# Nanobody replacements across an EthD surface: predicted effects on binding

## Target and site

The target was EthD, the ethyl tert-butyl ether degradation protein from Pseudomonadota; the chain used may be a single domain of it. Structures and binding outcomes alike were predicted by computer models, and no assay was run.

Target sequence: MINLTVLYPQPDDVEKFESDYADHIKLFHKRTGLPNDVKPYTVTRFAHGPQGKPPYYLMFSMPFDSAEALELAMTSPGMQAVAADVNRISTWGAPTVLIGQSD

The binder was a 121-residue nanobody, numbered sequentially along the chain rather than by an antibody scheme.

Starting binder sequence: EVQLVESGGGLVQAGGSLRLSCAASGRTNSIEFMGWFRQAPGKERTFVARIFWPGGSTYYADSVKGRFTISRDNAKNTVYLQMNSLKPEDTAIYYCAALAPDYSDKYKLYWGQGTQVTVSS

Predicted complex (target, then binder):
């Protein structure tokens, strides 16, 4: 399984970030055409770490059955619009984008 | 799950035309794109054409641009590949593909069984 992961740094204003992120997810469903109850992603929020506040606040992870599926999905105009919107909402530092393989 | 069924392949003279069809069934309300790939004997499968369901944008490989046209019929969940000015190098098995979430809401690439296109000189 191949995962596309986006890590957002800690925001100075959590309420503003959460509002922007909610709009980002609405854009995702609008641009992919997915019904609201079809969510091919998970969202993890990091409240605490073993050394205090962790370097990331939120992780978005989207699983693909293969690397080919991921590559073809990323050429979609809708997916590209969503990817560009990440820069609008990540105003407290650049997001980290990772492609990983999980067991 | 999405099932794809191709049709329309066959034997045609160089310079001729063929129209391929691919009908999608099953969980079709979440398709991101449908498209066509081809595999010539002894070669890797390569991209031909793709149509994105949201917005209807089309994309073509350089080798077919201007000769092939991809289109869709929304009512039938079907995509078509109109192939004009066919050349012997277009000879291949043509596969329909679709990208959509699977039963576990994970993006998956679905493939048809393929249809043979043979262009004779």
């Amino acid at each position: 399984m191949i995962n596309l992961t986006v890590l957002y740094p800690q925001p100075d204003d959590v309420e503003k970030f959460e509002s922007d992120y909610a709009d980002h997810i609405k854009l995702f469903h609008k641009r992919t055409g997915l019904p609201n109850d079809v969510k091919p992603y998970t969202v993890t929020r990091f409240a605490h770490g073993p050394q205090g506040k962790p370097p990331y606040y939120l992780m978005f992870s989207m699983p693909f059955d293969s690397a080919e599926a991921l590559e073809l999905a990323m050429t979609s105009p809708g997916m590209q619009a969503v990817a560009a919107d990440v820069n609008r909402i990540s105003t407290w530092g650049a997001p980290t984008v990772l492609i990983g393989q999980s067991d | 799950e999405v099932q794809l069924v191709e049709s329309g392949g066959g034997l045609v003279q160089a310079g001729g035309s063929l129209r391929l069809s691919c009908a999608a069934s099953g969980r079709t309300n979440s398709i991101e794109f449908m498209g066509w790939f081809r595999q010539a004997p002894g070669k890797e499968r390569t991209f031909v054409a793709r149509i994105f369901w949201p917005g209807g944008s089309t994309y073509y490989a350089d080798s077919v641009k201007g000769r092939f046209t991809i289109s869709r019929d929304n009512a039938k969940n079907t995509v078509y590949l109109q192939m004009n000015s066919l050349k012997p190098e277009d000879t291949a098995i043509y596969y329909c593909a679709a990208l959509a979430p699977d039963y576990s809401d994970k993006y998956k690439l679905y493939w048809g069984q393929g249809t043979q296109v043979t262009v004779s000189s």

The site combined two target helices (K30 to T32 and E68 to P77), the loop from G33 to Y41, and a strand edge from M62 to F64 that led into D65. In the starting model, binder CDR1 and CDR2 lay over the L72 to P77 stretch, with P54 reaching R31 and T32. CDR3 ran from A69 and A73 to K39 and D65. Two framework residues also took part: F37 packed on L72, and R45 formed a salt bridge with E68.

## The CDR3 tip and the A69/A73 helix face

The first candidate carried D105W and K106Y. In the template, D105 packed on target K39, while K106 lay against M1, P63, F64 and D65 and formed a salt bridge with D65. With D105W and K106Y introduced, the predicted affinity of the binder for the target fell sharply, and the template stayed as it was. W105 made only marginal contact with P40 and P63. Y106 still packed on M1, P63 and D65, but a neutral ring cannot replace lysine's charge pairing, which probably contributed.

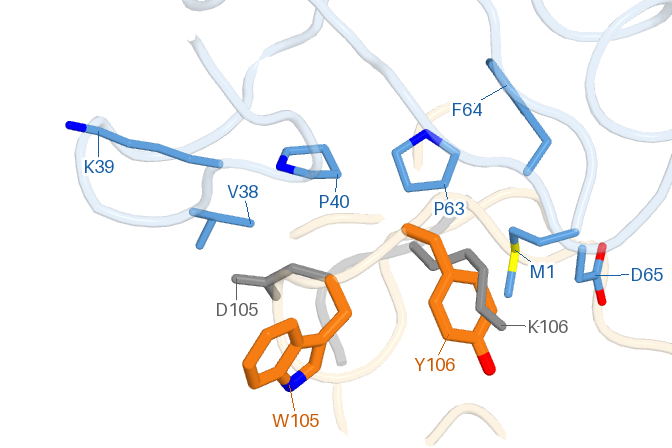
Close-up of D105W and K106Y near target K39, P63 and D65, with old side chains gray, new ones orange and target residues blue. Throughout, dashed lines are the polar contacts of just the one model drawn; the text counts only contacts that most of the models share.

The next candidate combined L99F with D105Y. L99 packed on the target's A69 and A73; D105 again sat on K39. According to the structural model, L99F with D105Y greatly decreased binding to the target, and the template was kept. The model could not place this variant reliably, so its contacts cannot be read. A larger ring at 99 may have crowded the space beside the two alanines, though D105Y could equally be responsible.

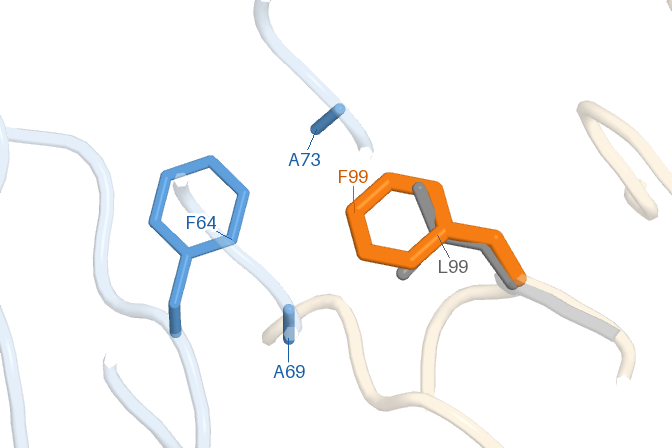
Close-up of L99F, laid onto the earlier design's pose, near target F64, A69 and A73.

## CDR2 over T75 and CDR3 beside K39

R50K and D105N came next. R50 hydrogen-bonded to the backbone of L72 and to T75, and D105 packed on K39. The predicted grip of the R50K, D105N variant on the target tightened, and it became the template. K50 kept only the bond to T75, while N105 still packed on K39. The contacts therefore do not explain the gain, nor do they show which replacement produced it.

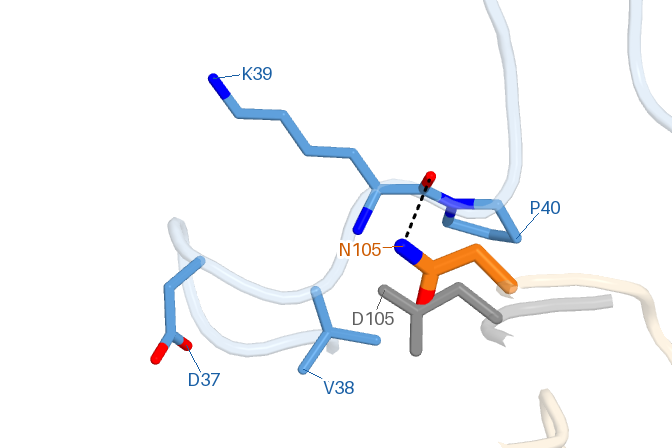
Close-up of D105N near target V38, K39 and P40.

K50P, P54S and N105R were then combined. K50 held T75, P54 packed on R31 and T32, and N105 packed on K39. The variant's predicted grip on the target was looser than before, so the template was unchanged. P50 lost its target contact, S54 hydrogen-bonded to the backbone of R31, and R105 did the same with the backbones of K39 and Y41. Proline has no side-chain group to bond T75, a likely cost; K106 also lost its salt bridge with D65.

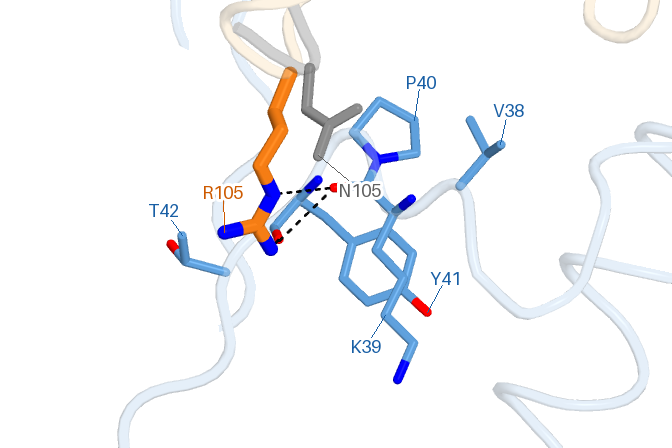
Close-up of N105R near target K39, P40 and Y41.

Another candidate brought together F52P, P54M and Y59F. F52 packed on T75, S76 and P77, P54 on R31 and T32, and Y59 lay loosely near T75 and P77. Checked in silico, the trio looked like a severe binder downgrade and was not carried forward. F59 did pack on P77, but P52 touched nothing steadily and M54 only grazed G33. Loss of the aromatic surface at 52 is a plausible cause, though the three effects were not separated.

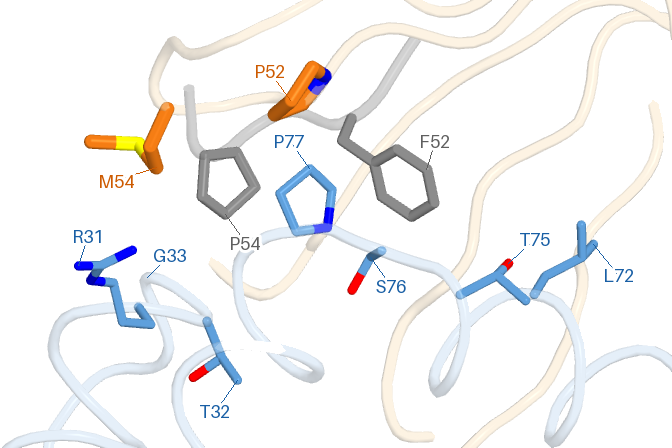
Close-up of F52P and P54M near target R31, G33, S76 and P77.

## The strand edge, D65 and the R31 corner

P54V, Y107M and K108R followed. P54 packed on R31 and T32. Y107 packed on P40, M62, F64 and M79 and paired backbone to backbone with P63 and D65, while K108 packed on D65. Set against the template, the variant was predicted to be a stronger binder of the target, and it became the new template. V54 kept R31, and M107 kept the backbone pairing and most of its packing. R108 gained a salt bridge with D65, a reasonable source of benefit, although the replacements were not tested singly.

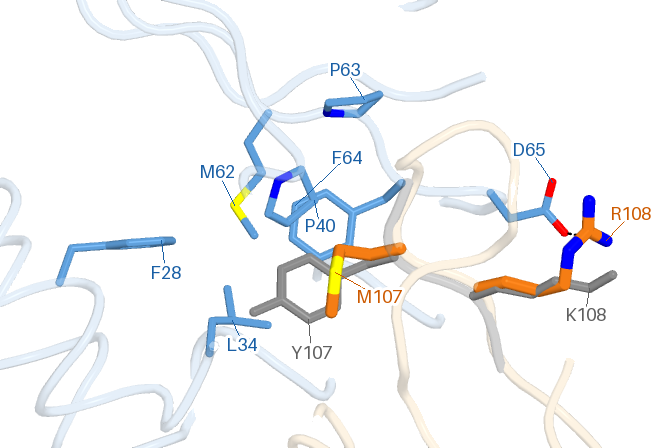
Close-up of Y107M and K108R near target P40, M62, F64 and D65.

V54P and N105D, tried together, restored two starting residues. V54 packed on R31; N105 packed on P40 and hydrogen-bonded to the backbone of K39. With both introduced, the predicted affinity fell sharply, and the template stood. P54 touched R31, T32 and G33, more than valine had. D105 kept P40 but lost the bond to K39, which may have mattered, yet the contacts hardly account for so large a drop.

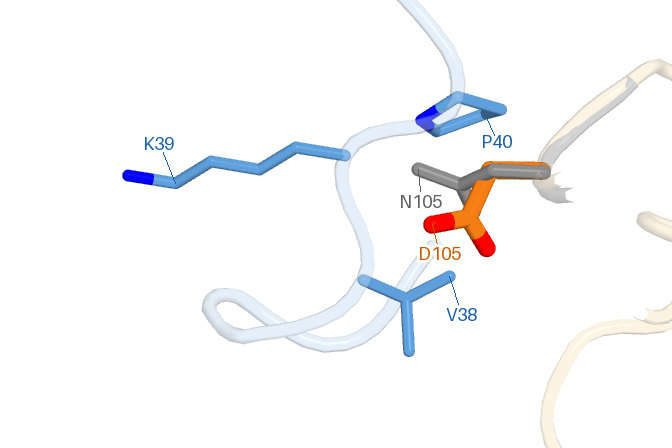
Close-up of N105D near target V38, K39 and P40.

E32G was paired with K106R. Binder E32 packed on T32 and L34 of the target, and K106 held its salt bridge with D65 while packing on M1, P63 and F64. According to the structural model, the pair decreased binding to the target, and the template remained. G32 had no side chain to make contact. R106 kept the packing but not the salt bridge, so a positive charge alone was apparently not enough there.

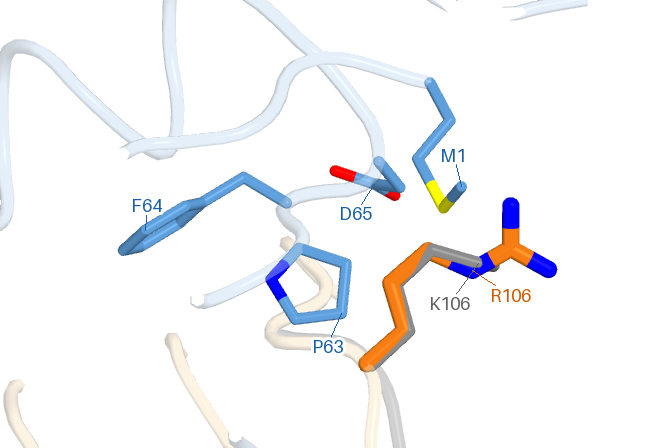
Close-up of K106R near target M1, P63, F64 and D65.

## Aromatic and hydrophobic contacts along the L72 to P77 helix

Y59A came with L109W. Y59 hydrogen-bonded to the backbone of T75 and packed on P77; L109 packed on E68, A69 and L72. The predicted grip of the variant on the target loosened greatly, and the template was retained. No reliable placement emerged, so the new contacts are unknown. Alanine would be expected to forfeit tyrosine's bond and packing, while tryptophan may have been too bulky for leucine's place.

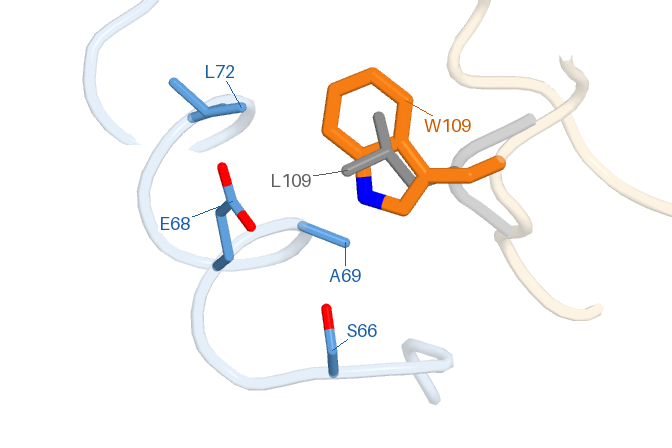
Close-up of L109W near target E68, A69 and L72.

F33A and F52M changed two neighbouring aromatics. F33 packed on L72, and F52 on A73, T75 and S76. The variant's predicted grip on the target was looser than before, leaving the template in place. A33 scarcely reached L72, and M52 kept only S76. Reduced hydrophobic contact is the simplest reading, shared between the two positions.

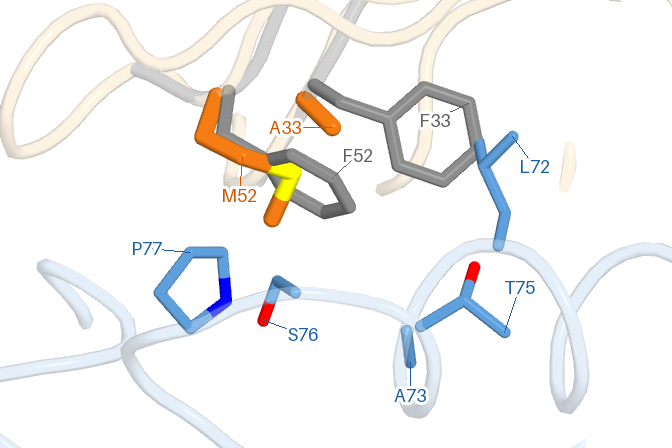
Close-up of F33A and F52M near target L72, T75 and S76.

F52I was next combined with V54L. F52 had the same three contacts, and V54 packed on R31. Checked in silico, the pair looked like a severe binder downgrade, and the template was unchanged. I52 moved to marginal contact with R31, T32 and G33, while L54 packed on G33 alone. K50 and Y59 also lost their bonds at T75. Isoleucine lacks phenylalanine's flat ring, which may have cost the helix contact.

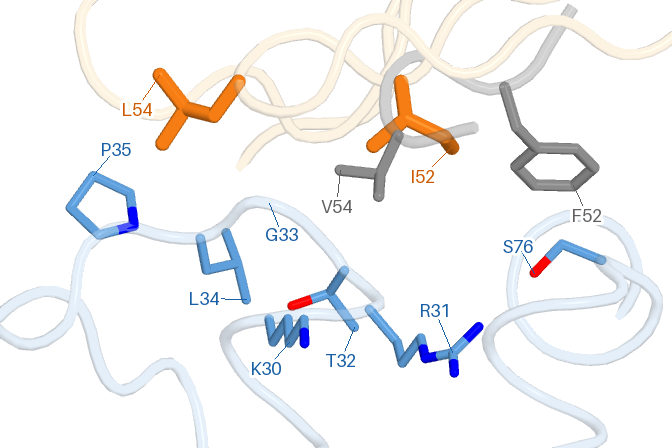
Close-up of F52I and V54L near target R31, G33 and S76.

## CDR1 between V38 and M79, and its CDR2 neighbours

S30T and E32M formed the next candidate. S30 lay loosely by L34, P35 and V38; binder E32 packed on target T32 and L34. Set against the template, the variant was predicted to be a stronger binder of the target, and it became the template. T30 packed on V38, and M32 on T32 and M79. Replacing a charged side chain with a hydrophobic one probably suited M79, but the share owed to S30T is unknown.

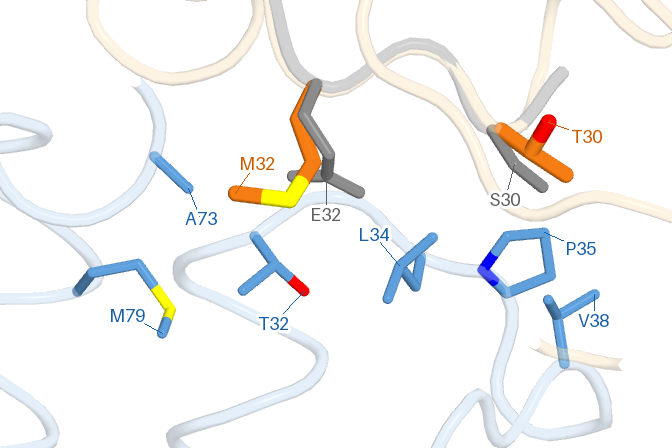
Close-up of S30T and E32M near target T32, V38 and M79.

N29Y and F33Y were introduced together. N29 barely met G33 and P35, and F33 packed on L72. With these replacements, the predicted affinity of the binder for the target fell, and the template was kept. Y29 packed on P35, and Y33 added a hydrogen bond to S76 while keeping L72. However, K50 lost its bond to the L72 backbone. The local gains do not explain the decline.

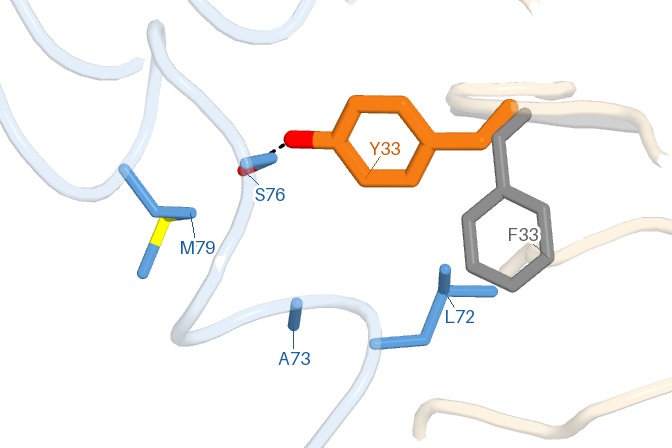
Close-up of F33Y near target L72 and S76.

K50I and L99V followed. K50 hydrogen-bonded to T75 and the L72 backbone, and L99 packed on A69 and A73. According to the structural model, the pair decreased binding to the target, and the template stood. I50 and V99 both made only slight contact with L72. Isoleucine cannot form lysine's hydrogen bonds, and valine is shorter than leucine; either could have contributed.

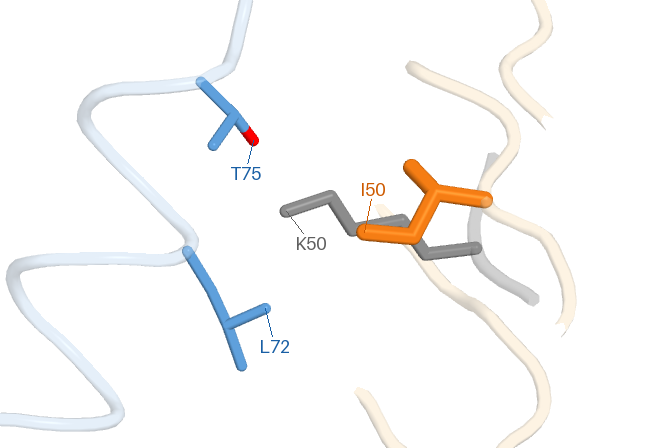
Close-up of K50I near target L72 and T75.

## CDR3 and CDR1 around the target's loops

Y59I, P101L and R108Y were combined. Y59 bonded to the T75 backbone and packed on P77, P101 packed on L34, and R108 formed its salt bridge with D65. The predicted grip of the variant loosened sharply, and the template was retained. I59 barely reached T75. L101 kept L34 and added P40, while Y108 packed on D65 without charge pairing. The lost polar contacts at 59 and 108 are the likelier causes.

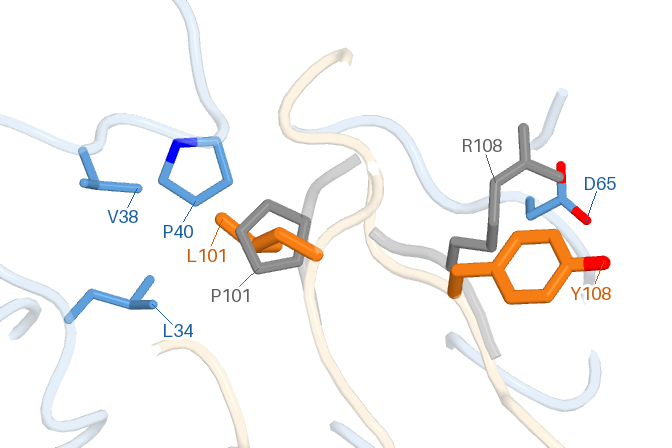
Close-up of P101L and R108Y near target L34, P40 and D65.

M32Y accompanied L109N. M32 packed on T32 and M79, and L109 on E68, A69 and L72. The variant's predicted grip on the target was far looser than before, so the template did not change. Y32 gained hydrogen bonds to S76 and the A73 backbone, but N109 had only marginal contacts. A polar side chain in leucine's hydrophobic place is a plausible cause.

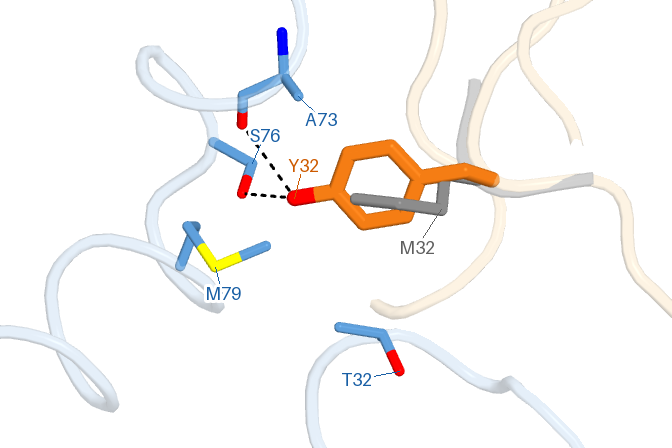
Close-up of M32Y near target T32, A73, S76 and M79.

T30F and K106W made up another candidate. T30 packed on V38, and K106 held D65 while packing on M1, P63 and F64. Checked in silico, the pair looked like a severe binder downgrade and was set aside. F30 packed on P35 and V38, but W106 kept only M1 and P63. Tryptophan carries no charge to pair with D65, the probable loss.

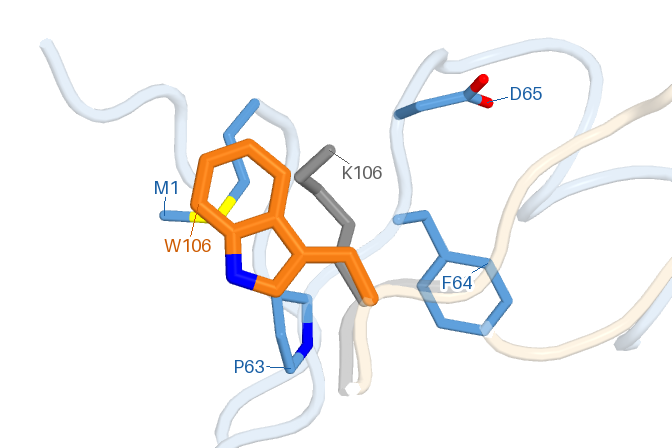
Close-up of K106W near target M1, P63, F64 and D65.

The best design was therefore the S30T, E32M variant, which also carried R50K, P54V, D105N, Y107M and K108R. It was predicted to bind far better than the starting design, with a confidently modelled interface.

Final binder sequence: EVQLVESGGGLVQAGGSLRLSCAASGRTNTIMFMGWFRQAPGKERTFVAKIFWVGGSTYYADSVKGRFTISRDNAKNTVYLQMNSLKPEDTAIYYCAALAPDYSNKMRLYWGQGTQVTVSS

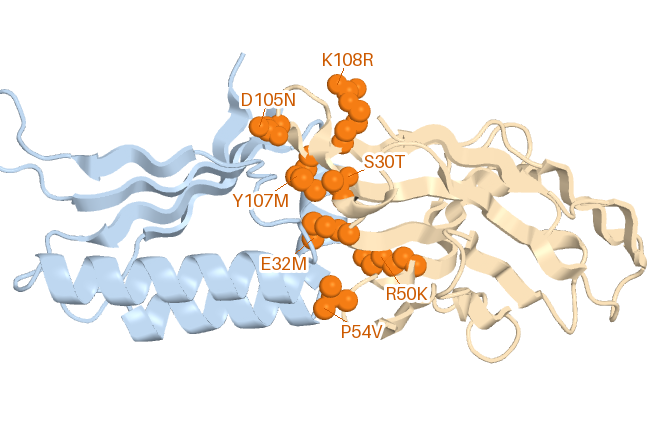
The whole final complex, with the target pale blue, the binder pale orange and side chains that differ from the start shown as orange spheres.

## What this target wants from a binder

The predictions favor a positive charge beside D65. K106 was the most consistent case: tyrosine, arginine and tryptophan all lost its salt bridge, and every candidate carrying them fared worse, though always with a partner replacement. R108 appeared in the best design, and tyrosine there accompanied a large loss.

Along the L72 to P77 helix, the predictions favor phenylalanine at 33 and 52, tyrosine at 59, and a hydrogen-bonding basic residue at 50. Leucine suited 99 and 109, where larger, shorter or polar substitutes coincided with losses. At 32, methionine was favored over glutamate; the glycine and tyrosine variants fared worse.

Threonine at 30, valine at 54, asparagine at 105 and methionine at 107 belonged to improved designs, but their separate contributions remain unresolved. The predictions advise against giving up the charge at 106, the aromatic ring at 52 or the hydrogen-bonding side chain at 50. They also caution that added contacts, as with Y33 or Y32, did not guarantee stronger predicted binding.